The target is a class I SAM-dependent methyltransferase from Actinomycetes.

Target sequence: MPLTRDGTGPSCCLPGVGRFLAVLAAGCVGGMIGEMGTGVGVGAAWMASAMPADCRLVTVEMDPVRVTAARRVLADESRVEVVQGDSFDELARRAPFDLLFVDGGPSDQVVDLVRIGGRLVFDDVTPVAALPADSPFRTNDPKRDFFLADPRLVATEVVLPDLRNSLMVGTRVQ

Starting minibinder sequence: SKPLSRVEIKARLQQALQEGDVERARELAEQFESVGSDSFDNKSEEEVRNAASAMFEAIEIIEAAQ

A model of the two together, with the target as the first chain:
């Protein structure tokens, strides 16, 4: 779901996502954090605020206007690099990552960018209980299915406190 | 409810910019400069002013692109 493009309508701040990412980032001692889809830097700011001093963060955004704005807002974060380009290509040059946050649809190649023992997080999943009763996503959600079935991941869904949004969280084990 | 930390204000500002809501982003940038930090922010007053200035620049960039 291209949330960062136009899907939010009125302000759709997800306070739980940022705090969850900060919890994971805090454990990345001497590590590398990656983000696919900077937007104007929301995820990057949360993770940078909590990551250890020796950790670095690379975030990639295709839209040059968003890149310029994100660089301004993140200017006080010397350990954060905002890269303009294709997210997979730019992150692959800097892999492996101890934590990778993906703001997009599933890609089986994304798991390969995460270090064995590292964490992969997708947002923008709707918990089953919050879906309409007739929604096909109740039984067939590509993001949920990918995360829970991929043998390279030990993964679960984490329902955020608003009970309407979930993260998919996995640890790469192979 | 608790006052927002500078980290949370910054995140909300960035979200507002992503949505093109420049008036909300301005309000948040002003708020960022005026409130004290707590959990994740130990910036000096000069660092806070410099960060707020950078936020206003980002707002102008987004506004100009609309």

All structures and outcomes described here are predicted by computation, and none has been checked in an experiment.

## Design 1

What does A54N, in the binder's helix 3, do to the starting design?

Prediction: It scores far above the start and becomes the incumbent. The starting design has no reliable placement on the target, whereas this one docks with Asn54 against target Arg72. The longer, polar side chain may suit an arginine neighbor, though that contact hardly explains so large a change.

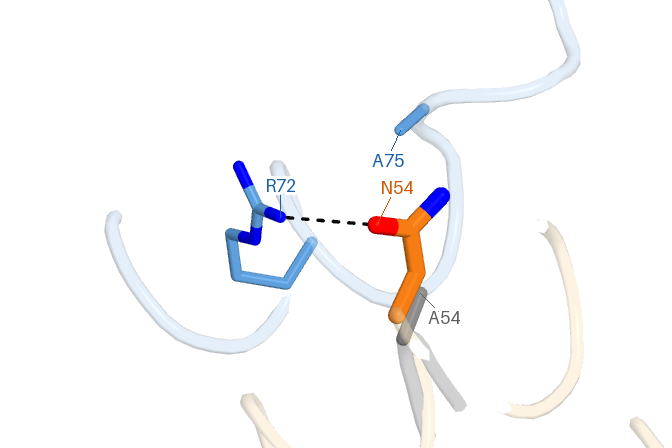
A54N beside target Arg72 and Ala75, with the old side chain gray, the new one orange and target residues blue. Dashes in these pictures mark polar contacts in a single prediction; the description keeps to bonds found in a majority of the models.

## Design 2

How does A51P, also in helix 3, compare with the incumbent?

Prediction: The swap is disfavored by the calculation. Ala51 grazes target Asp76, and Pro51 makes no lasting contact. Binder Met55 gains target Val73, but Val7 leaves target Ser49, and Lys10 and Lys43 lose their salt bridges to Asp76. Proline lacks a backbone NH and may distort the helix enough to disturb these distant contacts.

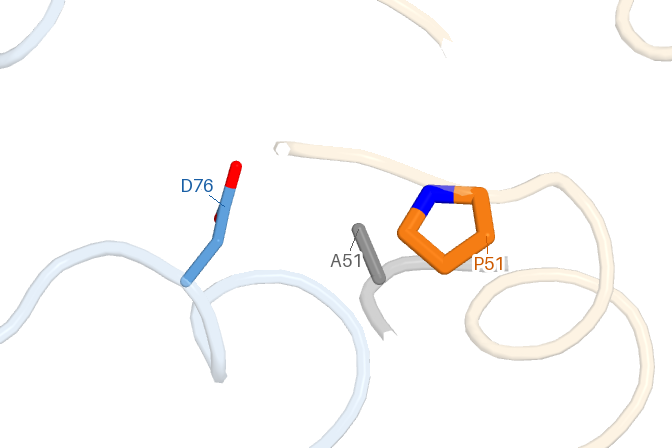
A51P near target Asp76.

## Design 3

What follows from E8Q+K10H in helix 1, together with I62K in helix 3?

Prediction: The design scores far below the incumbent, and its placement becomes uncertain. Glu8 had paired with target Arg19, Lys10 with target Asp76, and Ile62 had rested on target Ala69. The swaps remove charges from those pairs and put one at a nonpolar contact. Any of them could be responsible.

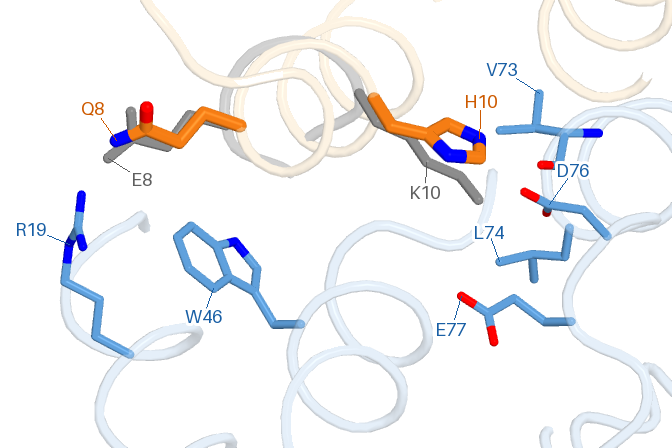
K10H and E8Q overlaid on the earlier pose, near target Arg19, Trp46, Val73 and Asp76.

## Design 4

How does helix 1 respond to K10N+A11L+L13Q?

Prediction: Predicted binding is greatly reduced, with no dependable docking. Asparagine cannot reproduce the salt bridge from Lys10 to target Asp76. Leucine may crowd target Trp46 where Ala11 fitted, and glutamine makes the light contact of Leu13 with target Val73 more polar. These effects cannot be separated here.

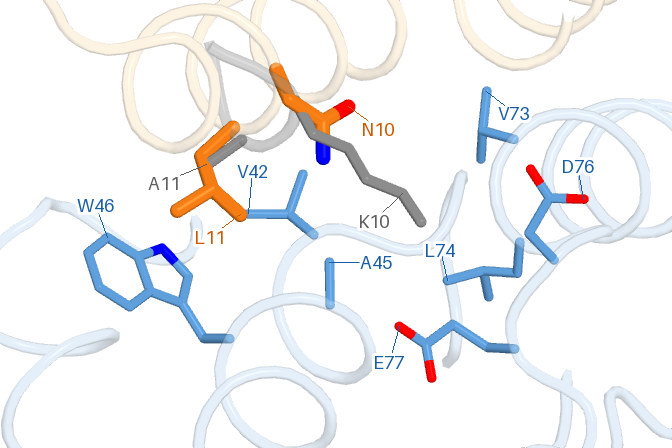
K10N and A11L near target Ala45, Trp46, Val73 and Asp76.

## Design 5

What happens with Q14R alone, in helix 1?

Prediction: The swap is predicted to be strongly deleterious, leaving no convincing complex. Gln14 hydrogen-bonds to the backbone of target Val40 and Gly41 and nestles among Gly41, Val42 and Val73. This largely nonpolar pocket probably has trouble accommodating a long, charged side chain.

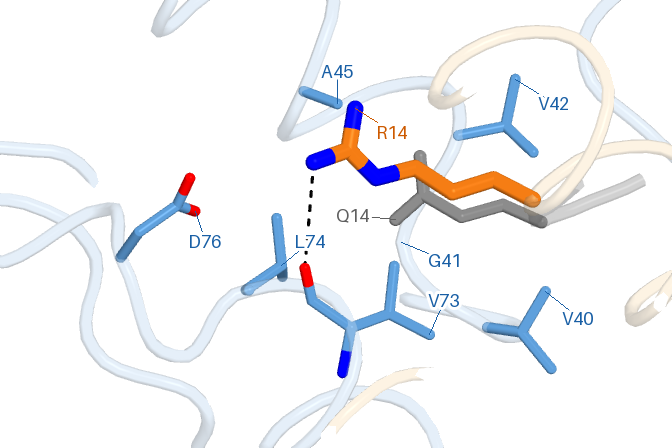
Q14R among target Val40, Gly41, Val42 and Val73.

## Design 6

Where does L13P+L17Q in helix 1, plus E57R in helix 3, leave the binder?

Prediction: It falls far below the incumbent and has no settled position. Leu13 had brushed target Val73, Leu17 had leaned on target Val40, and Glu57 had formed a salt bridge with target Arg72. A proline within a helix, a weakened hydrophobic contact and an arginine facing another arginine are all plausible causes.

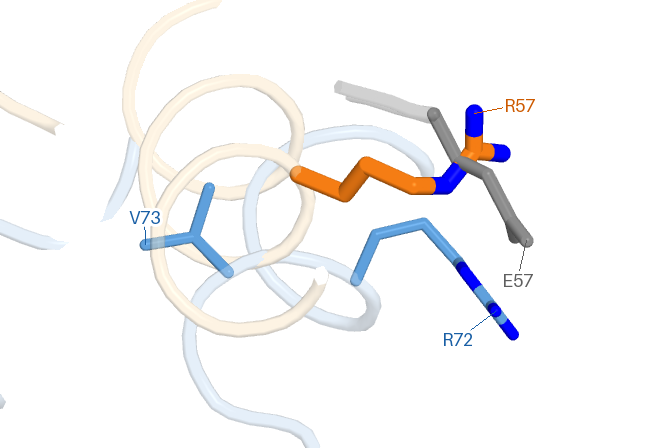
E57R overlaid on the earlier pose, beside target Arg72 and Val73.

## Design 7

What is the effect of Q14N, which shortens the side chain but keeps its amide?

Prediction: The calculation strongly disfavors it and cannot place the binder with confidence. With one methylene fewer, asparagine may miss the backbone of target Val40 and Gly41, leaving a polar group unsatisfied beside target Val42 and Val73.

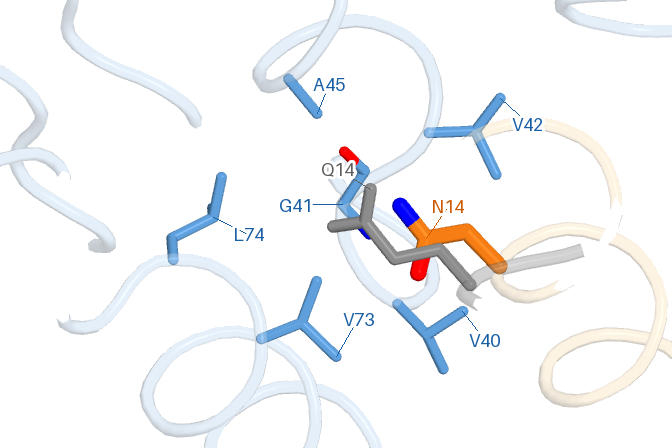
Q14N among target Val40, Gly41, Val42 and Val73.

## Design 8

How does the aromatic swap E8F fare in helix 1?

Prediction: It scores below the incumbent. Phe8 lies against target Trp46, but the salt bridge from Glu8 to target Arg19 is gone, as is the contact of binder Gln15 with target Cys12. The aromatic contact apparently does not repay those losses.

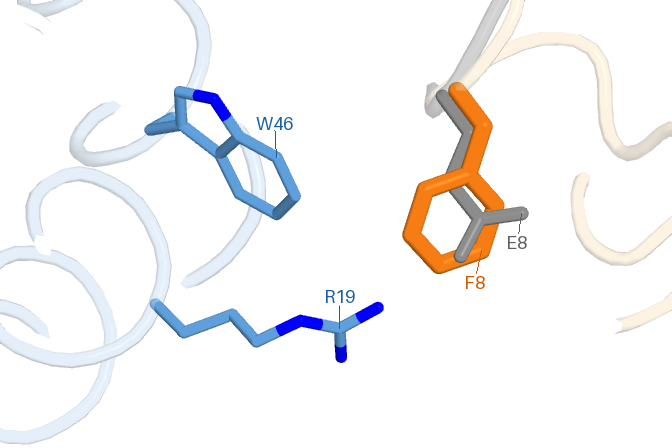
E8F near target Arg19 and Trp46.

## Design 9

What comes of K10L+Q14A in helix 1 with I61V in helix 3?

Prediction: Predicted binding is essentially unchanged, so the incumbent stays. Leu10 gives up lysine's polar contacts and sits on target Ala45 and Val73. Ala14 loses glutamine's hydrogen bonds but touches target Val40 and Val42, while Val61 keeps the contact with target Thr68. The binder shifts, bringing Asn54 to target Ala75 and Ala58 to target Arg72. New nonpolar contacts may offset the polar ones lost.

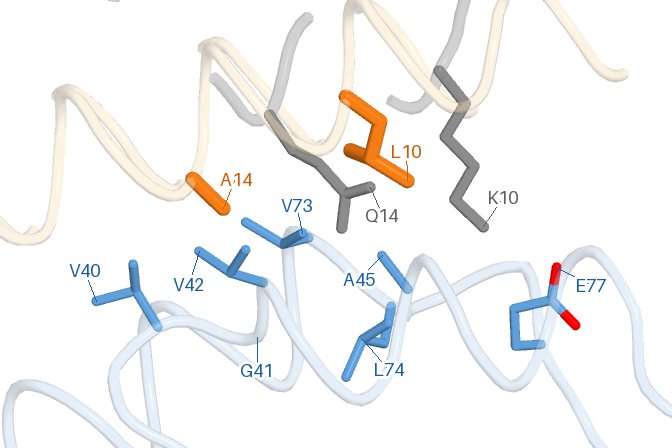
Q14A and K10L near target Val40, Val42, Ala45 and Val73.

## Design 10

What does K10V do by itself?

Prediction: Predicted binding is improved, and the swap is carried forward. Lys10 had a salt bridge to target Asp76 and both touched target Val73 and hydrogen-bonded to its backbone. Val10 instead rests on target Ala45. Binder Glu8 gains target Pro15 and Trp46, and the backbone of Gln18 hydrogen-bonds to target Arg66, although Gln14 loses its hydrogen bonds and Leu17 leaves target Val40. The benefit may come from helix 1 seating differently.

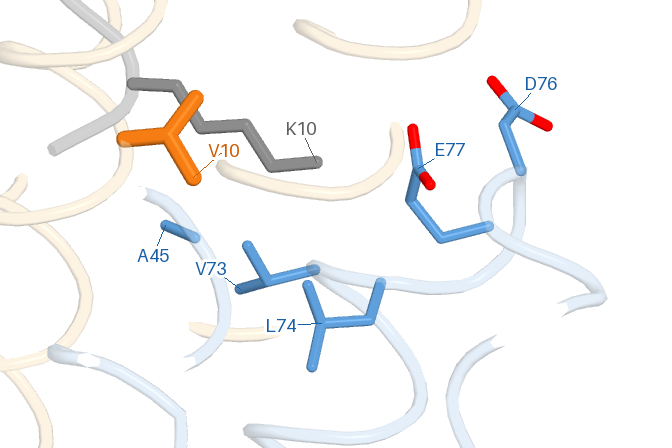
K10V near target Ala45, Val73 and Asp76.

## Design 11

How does V10W+R12V in helix 1, with A58F in helix 3, compare?

Prediction: This combination is strongly disfavored and yields no trustworthy pose. Val10 and Ala58 had fitted against target Ala45 and Ala69, respectively, while Arg12 only skimmed target Pro15. Large rings at such close contacts could push the surfaces apart, but no swap is tested alone.

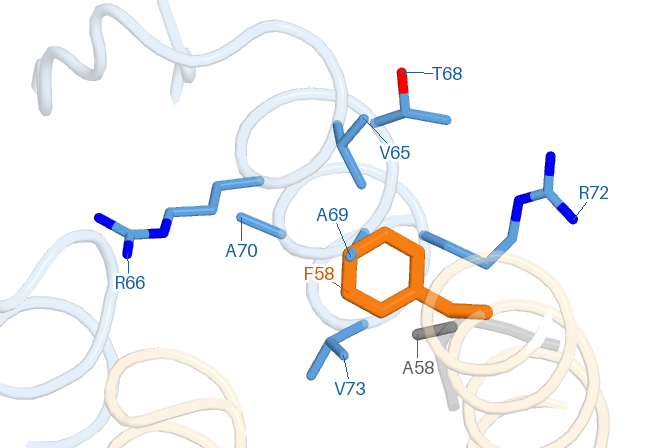
A58F overlaid on the earlier pose, near target Ala69, Arg72 and Val73.

## Design 12

What is the result of the single swap A58G?

Prediction: The design scores far below the incumbent and no longer docks reliably. Glycine removes the methyl group that met target Ala69 and also tends to destabilize helices. Either the lost contact or a looser helix 3 could account for the drop.

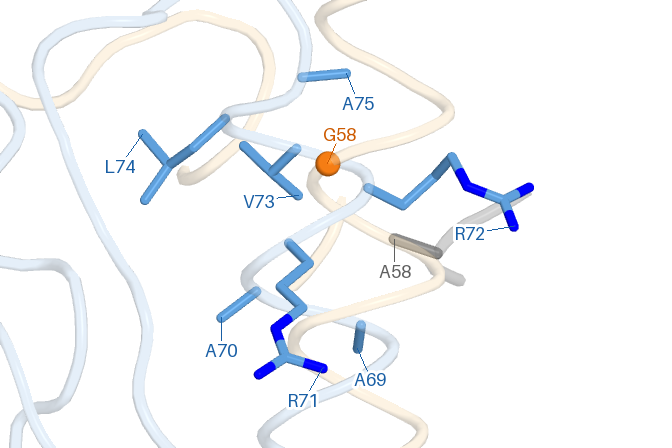
A58G overlaid on the earlier pose, near target Ala69, Arg72 and Val73.

## Design 13

How does Q14K fare now that the binder carries Val10?

Prediction: Predicted binding is sharply reduced, and the pose is left in doubt. Here Gln14 contacts target Gly41, Val42 and Val73 without its former hydrogen bonds, so losing those cannot be the explanation. As with arginine, the likelier problem is a charge in nonpolar surroundings.

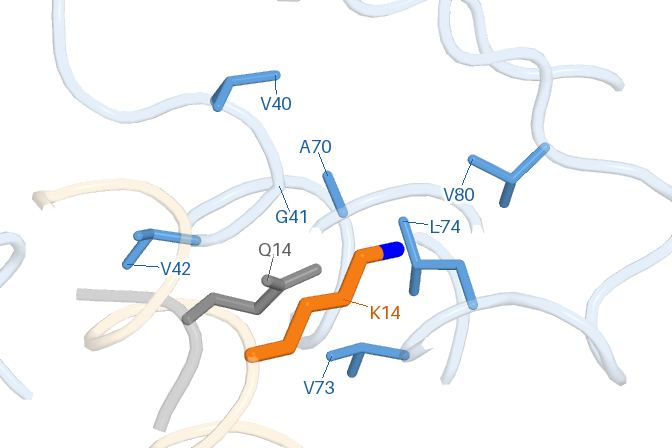
Q14K overlaid on the earlier pose, among target Gly41, Val42, Val73 and Leu74.

## Design 14

What follows from E8M+R12W in helix 1 and E47K in helix 3?

Prediction: Together they are predicted to be highly deleterious, with no clear binding mode. Glu8 had contacted target Pro15 and Trp46 and paired with target Arg19. Arg12 and Glu47 had only fringe contacts, with target Pro15 and Asp76 respectively. Losing the Arg19 salt bridge would fit the E8F result, though the other swaps may contribute.

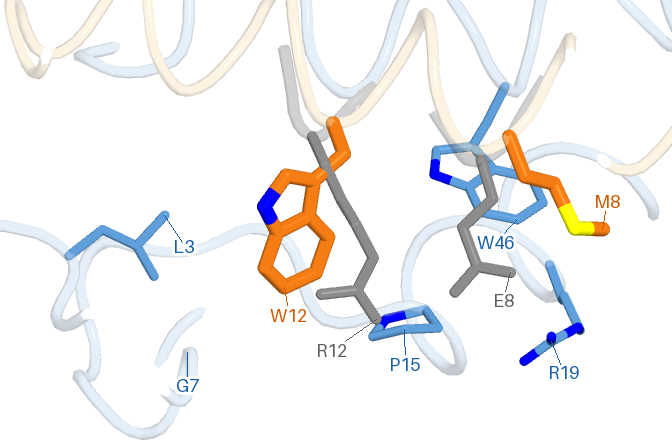
E8M and R12W overlaid on the earlier pose, near target Pro15, Arg19 and Trp46.

## Design 15

What happens with Q15F+E23R+I61L, one swap in each helix?

Prediction: The design lands far below the incumbent, without a credible placement. Gln15 had lain against target Cys12 and Val42, and Ile61 against target Thr68, while Glu23 had no persistent contact. Phenylalanine may be too bulky, or leucine the wrong shape, but the cause is unresolved.

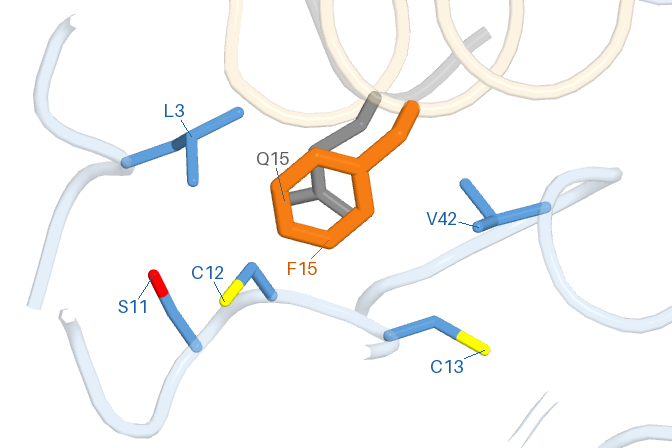
Q15F overlaid on the earlier pose, near target Cys12, Cys13 and Val42.

## Design 16

What does an acidic side chain do at position 10, in V10E?

Prediction: The calculation disfavors it heavily and finds no assured docking. Val10 had rested on target Ala45. Glutamate brings a negative charge to that nonpolar contact and close to target Asp76, the earlier partner of Lys10, so repulsion is a reasonable inference.

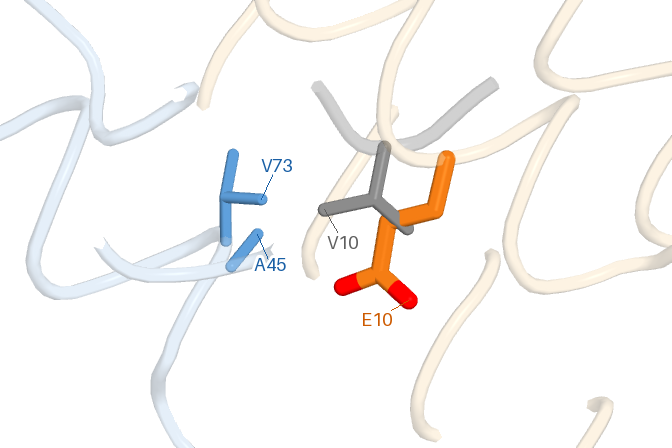
V10E near target Ala45 and Val73.

## Design 17

How does Q14L+Q15A+Q18A, replacing three glutamines in helix 1, turn out?

Prediction: It scores above the incumbent and takes its place. Leu14 keeps glutamine's contacts with target Gly41, Val42 and Val73 and extends to Ala70 and Leu74. Ala15 only brushes target Cys13 and Val42, and Ala18 retains the backbone hydrogen bond to target Arg66. Binder Arg12 gains target Cys13, while Glu8 leaves target Pro15 and Ala11 leaves target Trp46. Fuller hydrophobic packing by Leu14 is an attractive explanation, but its share is not isolated.

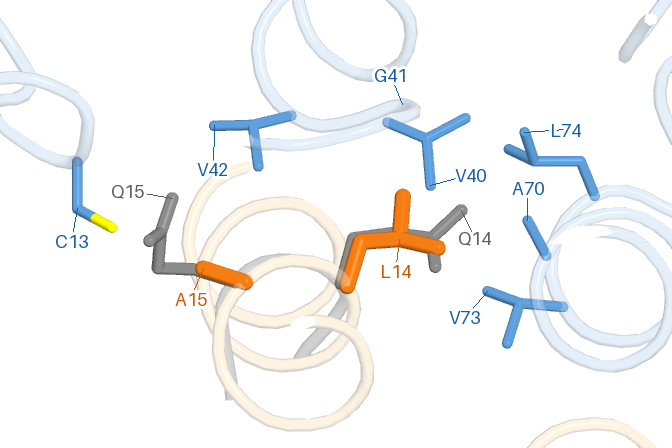
Q14L and Q15A near target Cys13, Val42, Ala70, Val73 and Leu74.

## Design 18

What is the effect of V10K+E19D in helix 1, with S39P in a loop?

Prediction: The set is predicted to be beneficial, and all three swaps are kept. Lys10 preserves valine's contact with target Ala45, adds Val73, and forms salt bridges with target Asp76 and Glu77. Asp19 just reaches target Ser11, and position 39 stays off the interface.

The pose shifts: binder Glu8 regains target Pro15, Ala11 regains Trp46 and Lys43 pairs with Asp76, while Arg12 leaves target Cys13 and Ala58 leaves Arg72. Since valine beat lysine earlier, the preference may depend on the surrounding residues, or the gain may come from the other swaps.

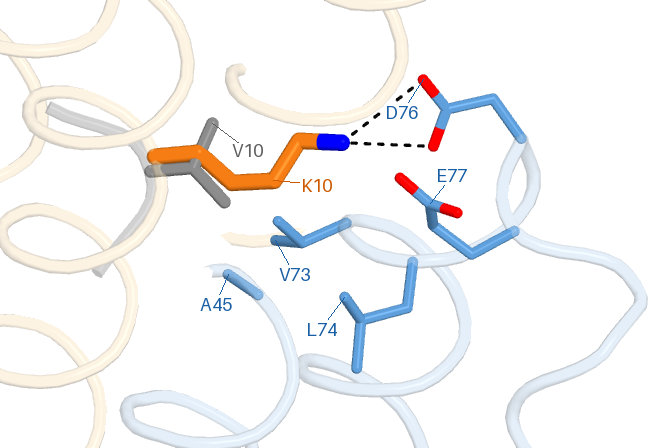
V10K near target Ala45, Val73, Asp76 and Glu77.

## Design 19

What comes of L14M in helix 1 with A51L+I61V in helix 3?

Prediction: Predicted binding is greatly reduced. Met14 stays in the pocket but trades target Ala70 for Ala45. Leu51 presses on target Asp76, which alanine only grazed, and Val61 adds target Val65 to its Thr68 contact. As the binder shifts, Lys10 gains a hydrogen bond to the backbone of target Val73 and Ala58 reaches target Arg72, but Lys10 leaves Ala45 and Glu8 leaves target Pro15 and Trp46. A poorer seat for helix 1, or leucine beside an acid, may outweigh the added contacts.

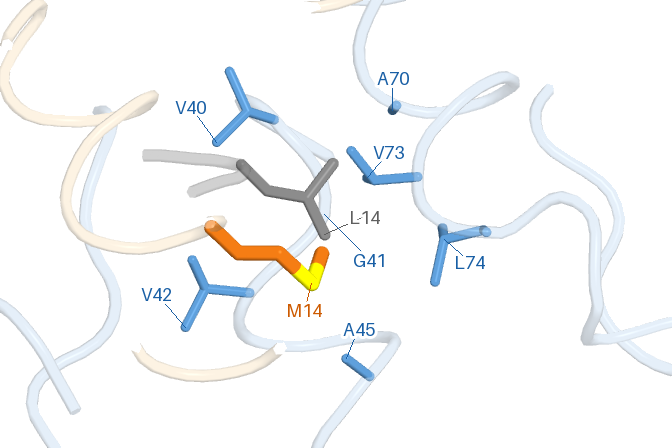
L14M among target Val42, Ala45, Ala70, Val73 and Leu74.

## What this target wants

The best overall is design 18, which scores far above the start and has a confidently predicted interface. It carries Q14L+Q15A+Q18A+E19D+S39P+A54N, with position 10 back at its original lysine.

Final sequence: SKPLSRVEIKARLLAALADGDVERARELAEQFESVGSDPFDNKSEEEVRNAASNMFEAIEIIEAAQ

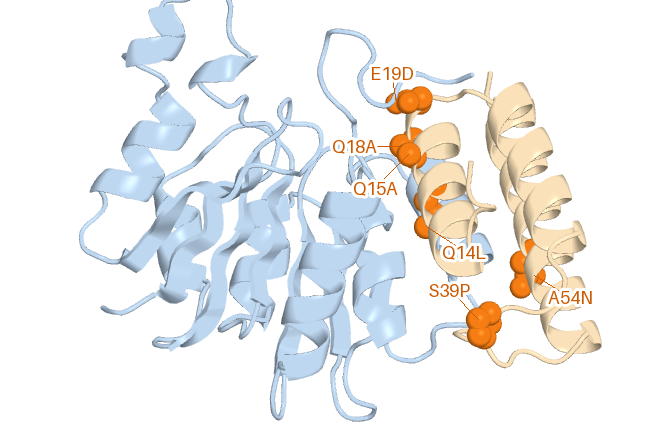
The final complex, with the target pale blue, the binder pale orange and side chains that differ from the start as orange spheres.

The predictions favor a nonpolar center with charged pairs around it. In helix 1, Leu14 fills the pocket formed by target Gly41, Val42, Ala70, Val73 and Leu74, with Leu13 also on Val73. Binder Val7 and Ala11 cover target Trp46, and the backbone of Ala18 bonds to target Arg66. Around these, an acid is favored at position 8 for target Arg19. Position 10 suits valine or lysine according to context, with lysine also reaching target Asp76 and Glu77 and loop residue Lys43 joining it at Asp76.

In helix 3, Glu57 pairs with target Arg72, Ala58 and Ile62 meet target Ala69, Ile61 meets Thr68, and Ala65 meets Val65. Asn54 is worth keeping for its large predicted benefit, although it is not among the final steady contacts.

The calculations argue against arginine, lysine or asparagine at binder position 14, glutamate at 10, phenylalanine at 8, proline at 51 and glycine at 58. Bulky residues at 10, 11, 15 and 58, and a reversed charge at 57, are also suspect, though they appear only in combination with other swaps.